# Designing a Nanobody Against a Phage Head-Tail Adapter Protein

## The starting interface

The target is a phage head-tail adapter protein from Bacillota, and the binder is a nanobody, a single antibody domain that reaches its partner mainly through three loops, CDR1 to CDR3. Every structure and every verdict on binding below is computed, not measured in a laboratory. Residues are numbered sequentially along each chain as shown, not by an antibody scheme.

Target sequence: MPFINANGYHNKSVAYSIWHMFCIEDIVVHTLILGDEQVFFAENFKQKIGSPIITTGNELVKNEIRDFSNTLDISALYEYCTAVKTSIDKLLSELEYSDLKRKIAPESRQNLIESGCVSTDENAVWLVDYWCGKDVKGLIKMPFSRHLIMHTDASIRIKNKFR

Starting nanobody: QVQLVESGGGSVQPGESLRLSCQASGRSVSELLMAWYRQAPGKQRELVARIYRGGDTVYGDSAWGRFTISRDNTRNTVYLQMTSLNVEDTAVYYCNGREYRRGITRRPARYWGRGTQVTVSS

In the starting model, the binder's framework residues Y37, R45 and L47 gather around the target's E114, with R45 forming a salt bridge to it. In CDR2, Y52 lies against the target's E37 and F41, V58 covers F41 and I54, and the backbone of G54 hydrogen-bonds to N44. In CDR3, Y100 rests on E37, P108 touches G35, and the binder's R102 hydrogen-bonds to H30. R107 and R110 both form salt bridges with the target's E107, although R107 also sits near a like charge, the target's R102.

## The CDR2 turn and CDR3 position 105

The first candidate is G54L, in CDR2. It is predicted to destabilize the complex, so the starting design remains the current lead. G54 offers a backbone hydrogen bond to the target's N44. The model places L54 too uncertainly for its contacts to be read; one possible reason for the loss is the bulk that leucine adds where glycine has no side chain.

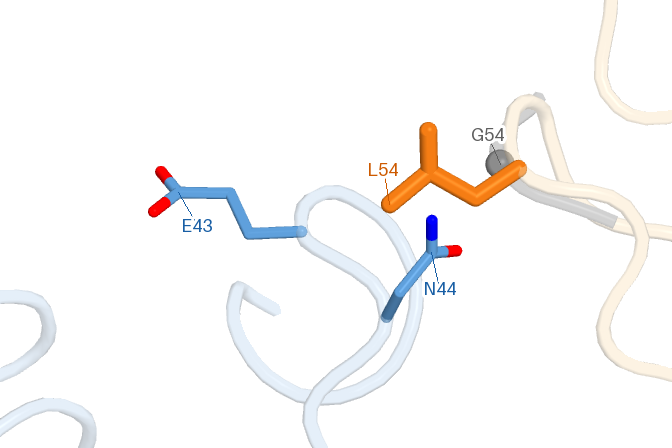
Close-up of G54L laid onto the earlier design's pose, with the old side chain in gray, the new one in orange, and the target's E43 and N44 in blue. Only one of the repeated predictions is pictured each time, with dashes for its possible hydrogen bonds; the text counts only contacts that most of the models share.

The next candidate, T105R, changes the middle of CDR3. Predicted affinity increases by a large margin, and R105 is carried forward in a new lead. T105 has no steady contact with the target, whereas R105 lies against E96 and D99 and forms salt bridges with both. Pairing a positive side chain with two acids probably outweighs the contact that V58 loses with I54.

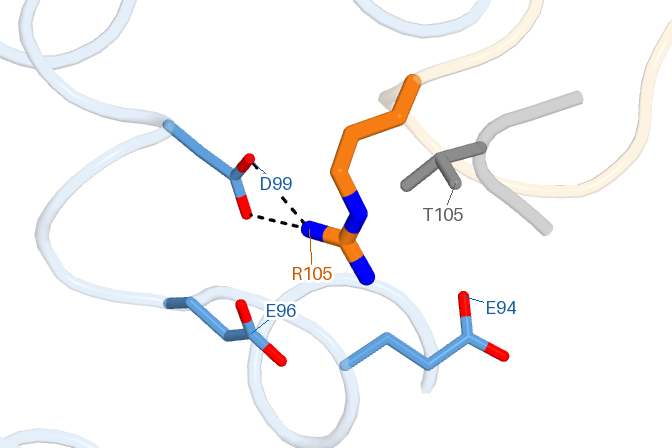
Close-up of T105R with the target's E94, E96 and D99.

R105V puts a small hydrophobic side chain at the same position. It is predicted to be severely harmful, and R105 stays. Valine keeps only a marginal contact with D99 and loses both salt bridges. Having no charge, it likely has little to offer these acids.

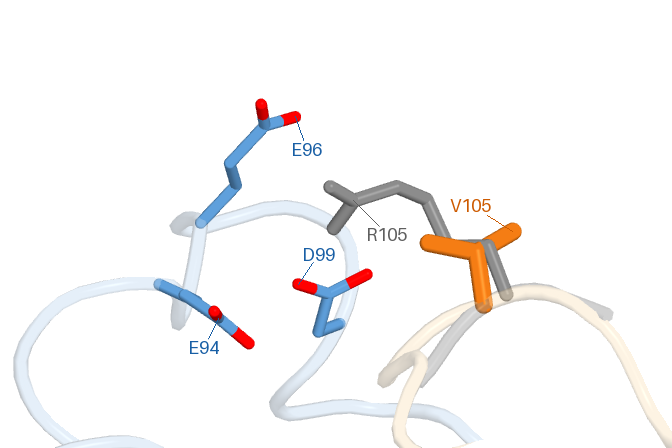
Close-up of R105V with the target's E94, E96 and D99.

With R105Y, the replacement is large, aromatic and able to hydrogen-bond. Predicted affinity still decreases, though not as drastically as with valine, and the lead is unchanged. Y105 touches D99 and hydrogen-bonds to it, but its contact with E96 is gone. A polar ring seems to replace only part of what a charged arginine provides.

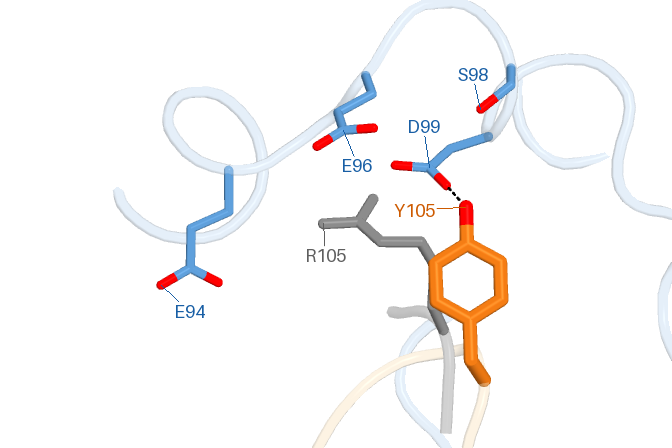
Close-up of R105Y with the target's E94, E96, S98 and D99.

## CDR2 position 52 and the CDR3 arch

Attention moves to CDR2 with Y52Q. This substitution is predicted to be harmful, and Y52 is retained. In the current lead, the tyrosine covers the target's E37 and F41, and its side chain hydrogen-bonds to the backbone of S115. Q52 keeps only the contact with F41, perhaps because it is smaller and lacks an aromatic ring.

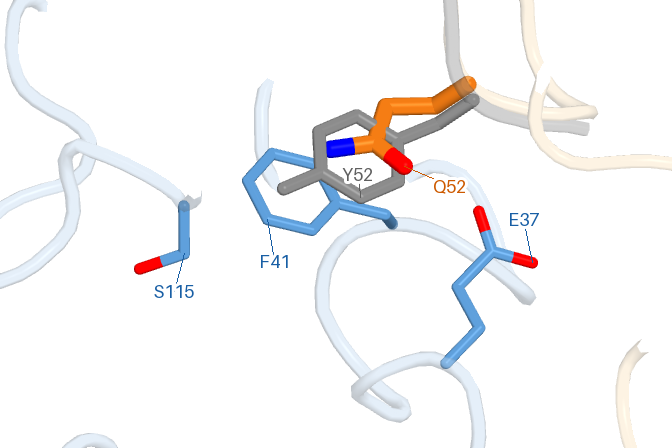
Close-up of Y52Q with the target's E37, F41 and S115.

Y52E tests an acid at the same place. It too is predicted to destabilize the complex, and it is set aside. E52 still touches E37 and F41, but now holds a negative charge close to that of E37, and the hydrogen bond to S115 is lost. Nearby, R50 gives up its salt bridge with E114 and bonds to the backbone of S115 instead. Repulsion between like charges is a likely contributor.

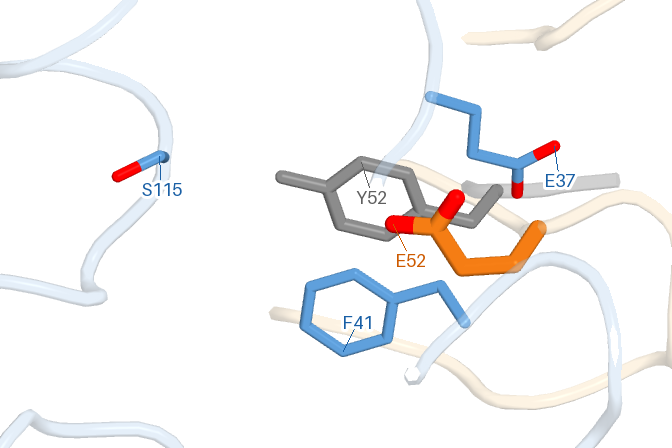
Close-up of Y52E with the target's E37, F41 and S115.

I104D brings an acid into CDR3. The predicted effect is strongly destabilizing, so I104 remains. The isoleucine nestles among the target's L34, L91 and L95 and also touches D99. No reliable placement emerges for D104, but a charged side chain is poorly suited to a leucine-lined surface, which may explain the loss.

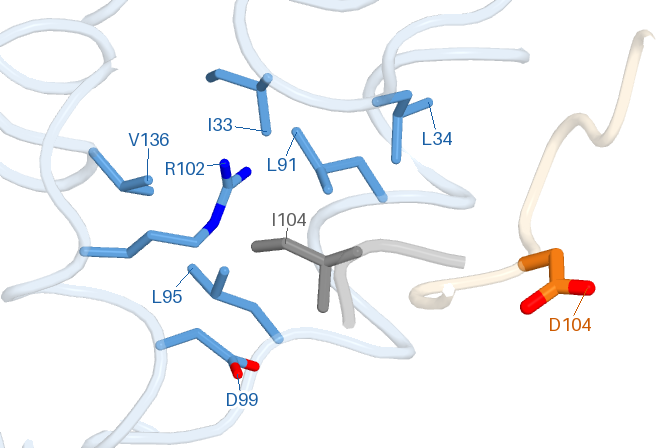
Close-up of I104D laid onto the earlier design's pose, with the target's I33, L34, L91, L95, D99, R102 and V136.

R102G removes a whole side chain from CDR3. It is predicted to be very helpful, and G102 joins R105 in the new lead. By this stage the binder's R102 has no steady contact with the target, while the backbone of G102 hydrogen-bonds to D36. Around it, R98 gains a salt bridge with E37, Y100 reaches A42, and R53 trades a backbone bond to E37 for a side-chain bond to the backbone of A42. Glycine's small size may let the loop settle closer.

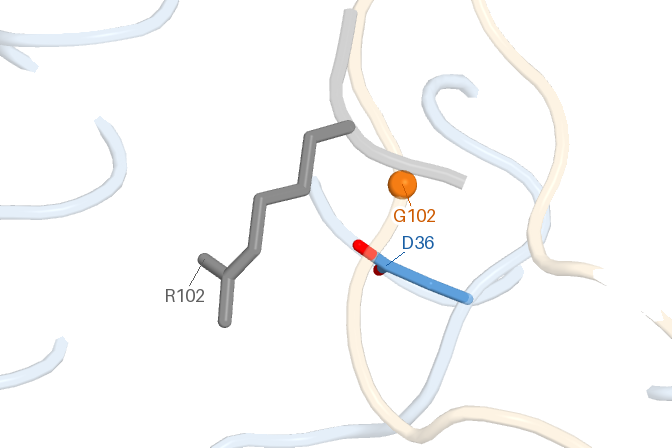
Close-up of R102G with the target's D36.

## CDR2 position 56 and CDR3 position 101

The next candidate is D56P, in CDR2. Predicted affinity increases, and P56 is carried forward alongside R105 and G102. The contacts at the position itself do not explain this, since aspartate and proline both lie against the target's K46. The differences appear nearby: Y52 regains its hydrogen bond to the backbone of S115, V58 touches G116, and Y100 reaches F41.

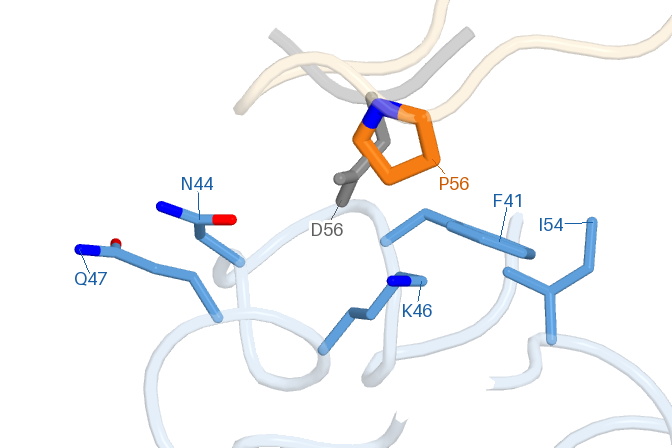
Close-up of D56P with the target's F41, N44, K46, Q47 and I54.

R101G, back in CDR3, again exchanges an arginine for glycine. This time the substitution is predicted to be harmful, and R101 stays. Its side chain contacts H30, forms a salt bridge with D36 and hydrogen-bonds to the backbone of E37; G101 retains only a faint contact with D36. Unlike the binder's R102, this arginine is well engaged before it is removed, so the loss of its charge is a reasonable explanation.

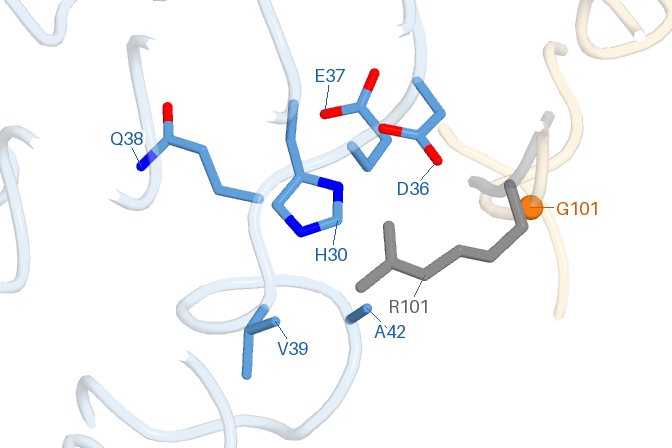
Close-up of R101G with the target's H30, D36, E37, Q38, V39 and A42.

## Positions 52 and 105 revisited

Y52F keeps the aromatic ring and removes only the hydroxyl. It is predicted to destabilize the complex severely, and the lead stands. F52 still covers F41 and even gains contact with E37, but it cannot make the hydrogen bond to the backbone of S115. That missing bond is the simplest explanation, though R50, V58 and R98 also lose contacts.

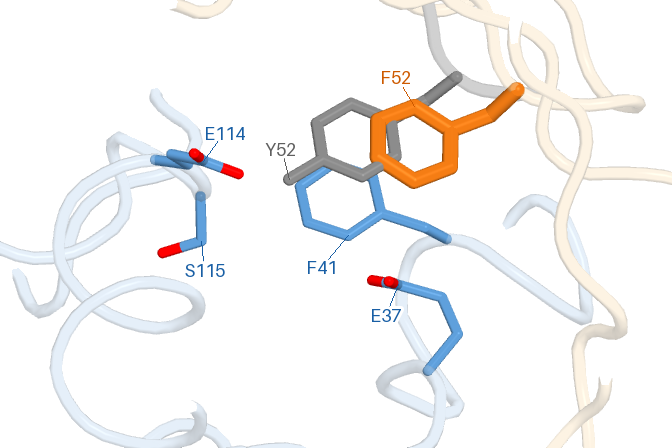
Close-up of Y52F with the target's E37, F41, E114 and S115.

Y52I removes both ring and hydroxyl. A large drop in predicted affinity follows, and Y52 is kept. I52 remains against F41 without the bond to S115, and R50's salt bridge shifts from E114 to E37. As with phenylalanine, greasy contact alone does not appear to be enough here.

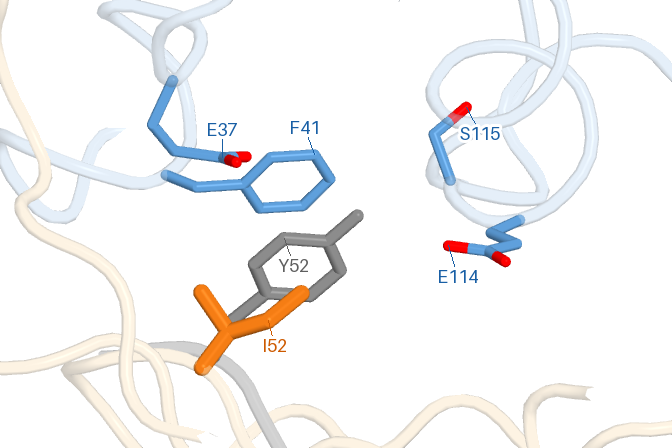
Close-up of Y52I with the target's E37, F41, E114 and S115.

R105T restores the starting residue at position 105, now in the improved background. It is predicted to be highly damaging, and R105 is retained. The arginine's salt bridges with E96 and D99 have no counterpart in the variant, whose threonine is not confidently placed. Threonine's lack of charge probably matters most.

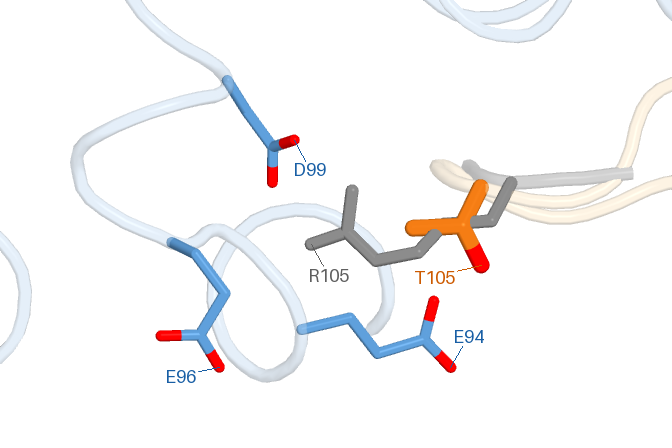
Close-up of R105T with the target's E94, E96 and D99.

R105N tries a polar but neutral side chain. The complex is again predicted to be much less stable, leaving the lead as it was. N105 makes only slight contact with D99, and R107 loses its hydrogen bond to S108. Polarity without a positive charge seems a poor substitute beside two acids.

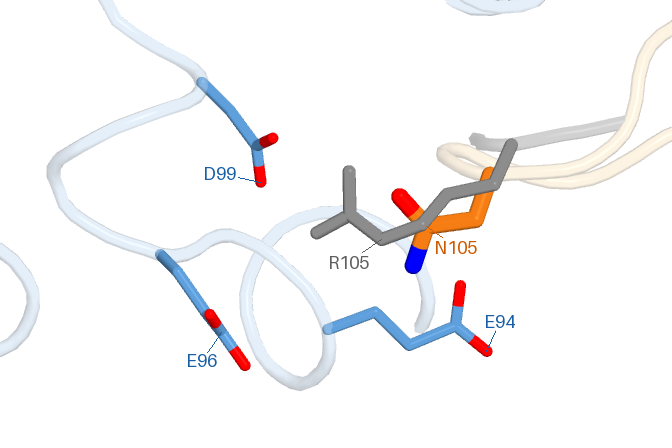
Close-up of R105N with the target's E94, E96 and D99.

## The CDR3 arginines and the CDR1 edge

R98Y replaces another CDR3 arginine with an aromatic residue. It is predicted to be very harmful and is not adopted. R98 hydrogen-bonds to the backbone of G35 and D36 and to N111, and forms a salt bridge with E37. Y98 keeps only the bond to N111. R53 picks up a salt bridge with E37, but this apparently does not make up for what the neutral tyrosine gives away.

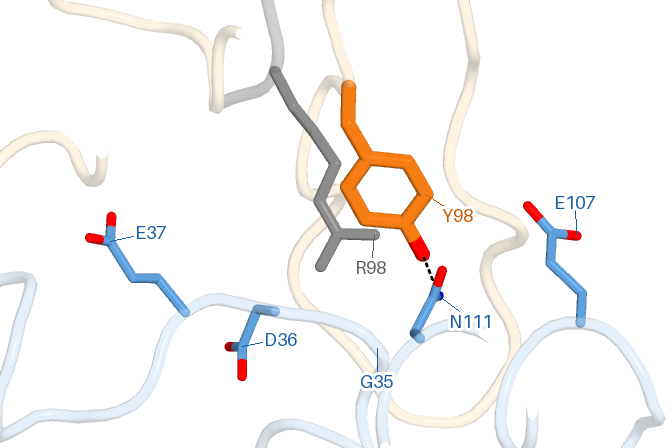
Close-up of R98Y with the target's G35, D36, E37, E107 and N111.

R101L offers a hydrophobic side chain where glycine was tried before. Predicted affinity decreases sharply, and R101 remains. L101 just grazes D36, losing the salt bridge, the contact with H30 and the bond to the backbone of E37. Leucine has bulk but no charge, so size alone does not seem to meet the need.

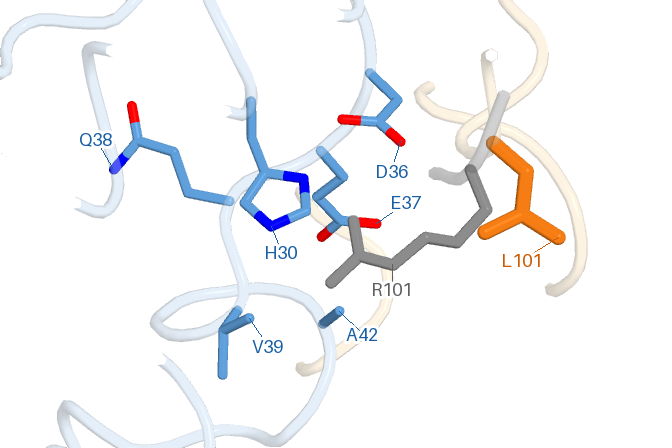
Close-up of R101L with the target's H30, D36, E37, Q38, V39 and A42.

L33Y enlarges a side chain in CDR1. It is predicted to be harmful, and L33 is kept. Both residues lie against E37, so the direct contact explains little. However, Y100 loses its contacts with F41 and A42, possibly because the larger tyrosine disturbs its surroundings.

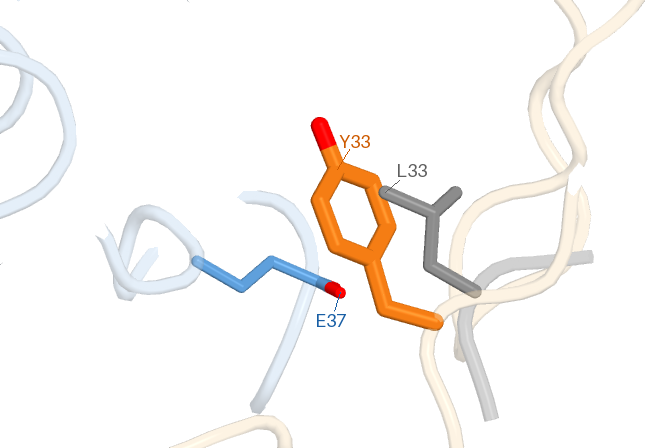
Close-up of L33Y with the target's E37.

The overall best design is therefore the starting nanobody with D56P/R102G/T105R, predicted to bind far more strongly than the original.

Final nanobody: QVQLVESGGGSVQPGESLRLSCQASGRSVSELLMAWYRQAPGKQRELVARIYRGGPTVYGDSAWGRFTISRDNTRNTVYLQMTSLNVEDTAVYYCNGREYRGGIRRRPARYWGRGTQVTVSS

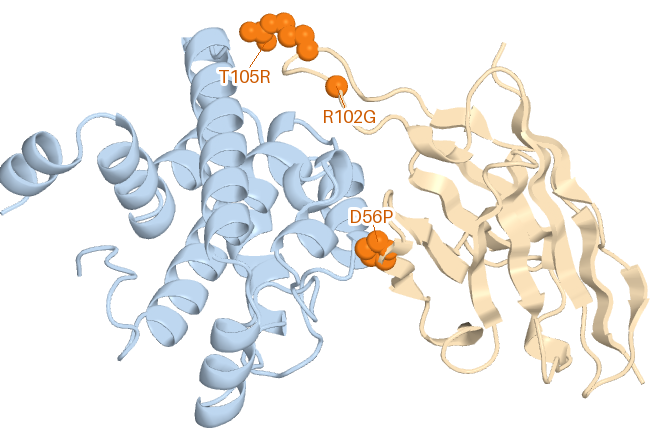
The whole final complex, with the target in pale blue, the binder in pale orange, and the side chains that differ from the start as orange spheres.

## What this target wants from a binder

The predictions favor positive charge in CDR3 opposite the target's acids. Position 105 needs arginine to pair with E96 and D99: valine, threonine, asparagine and tyrosine all fall short, tyrosine by the smaller margin. Arginine is also favored at 101, facing D36, and at 98, facing E37, although only tyrosine was tried at 98.

Position 52 calls for tyrosine, which combines contact with F41 and a hydrogen bond to the backbone of S115. Glutamine, glutamate, phenylalanine and isoleucine each lose that bond, and all are predicted to be worse. Position 104 suits a hydrophobic side chain against L34 and L95, and an acid there should be avoided.

Small residues have their place too. Glycine is favored at 54 and 102, but not at 101, where the arginine it replaces is already engaged. Before trimming a side chain, then, it pays to ask what that side chain is doing. Proline at 56 and leucine at 33 are also preferred, for reasons the direct contacts leave open. Y37, L47 and R50 meet E114 in the final model, but no substitutions there test how much they matter.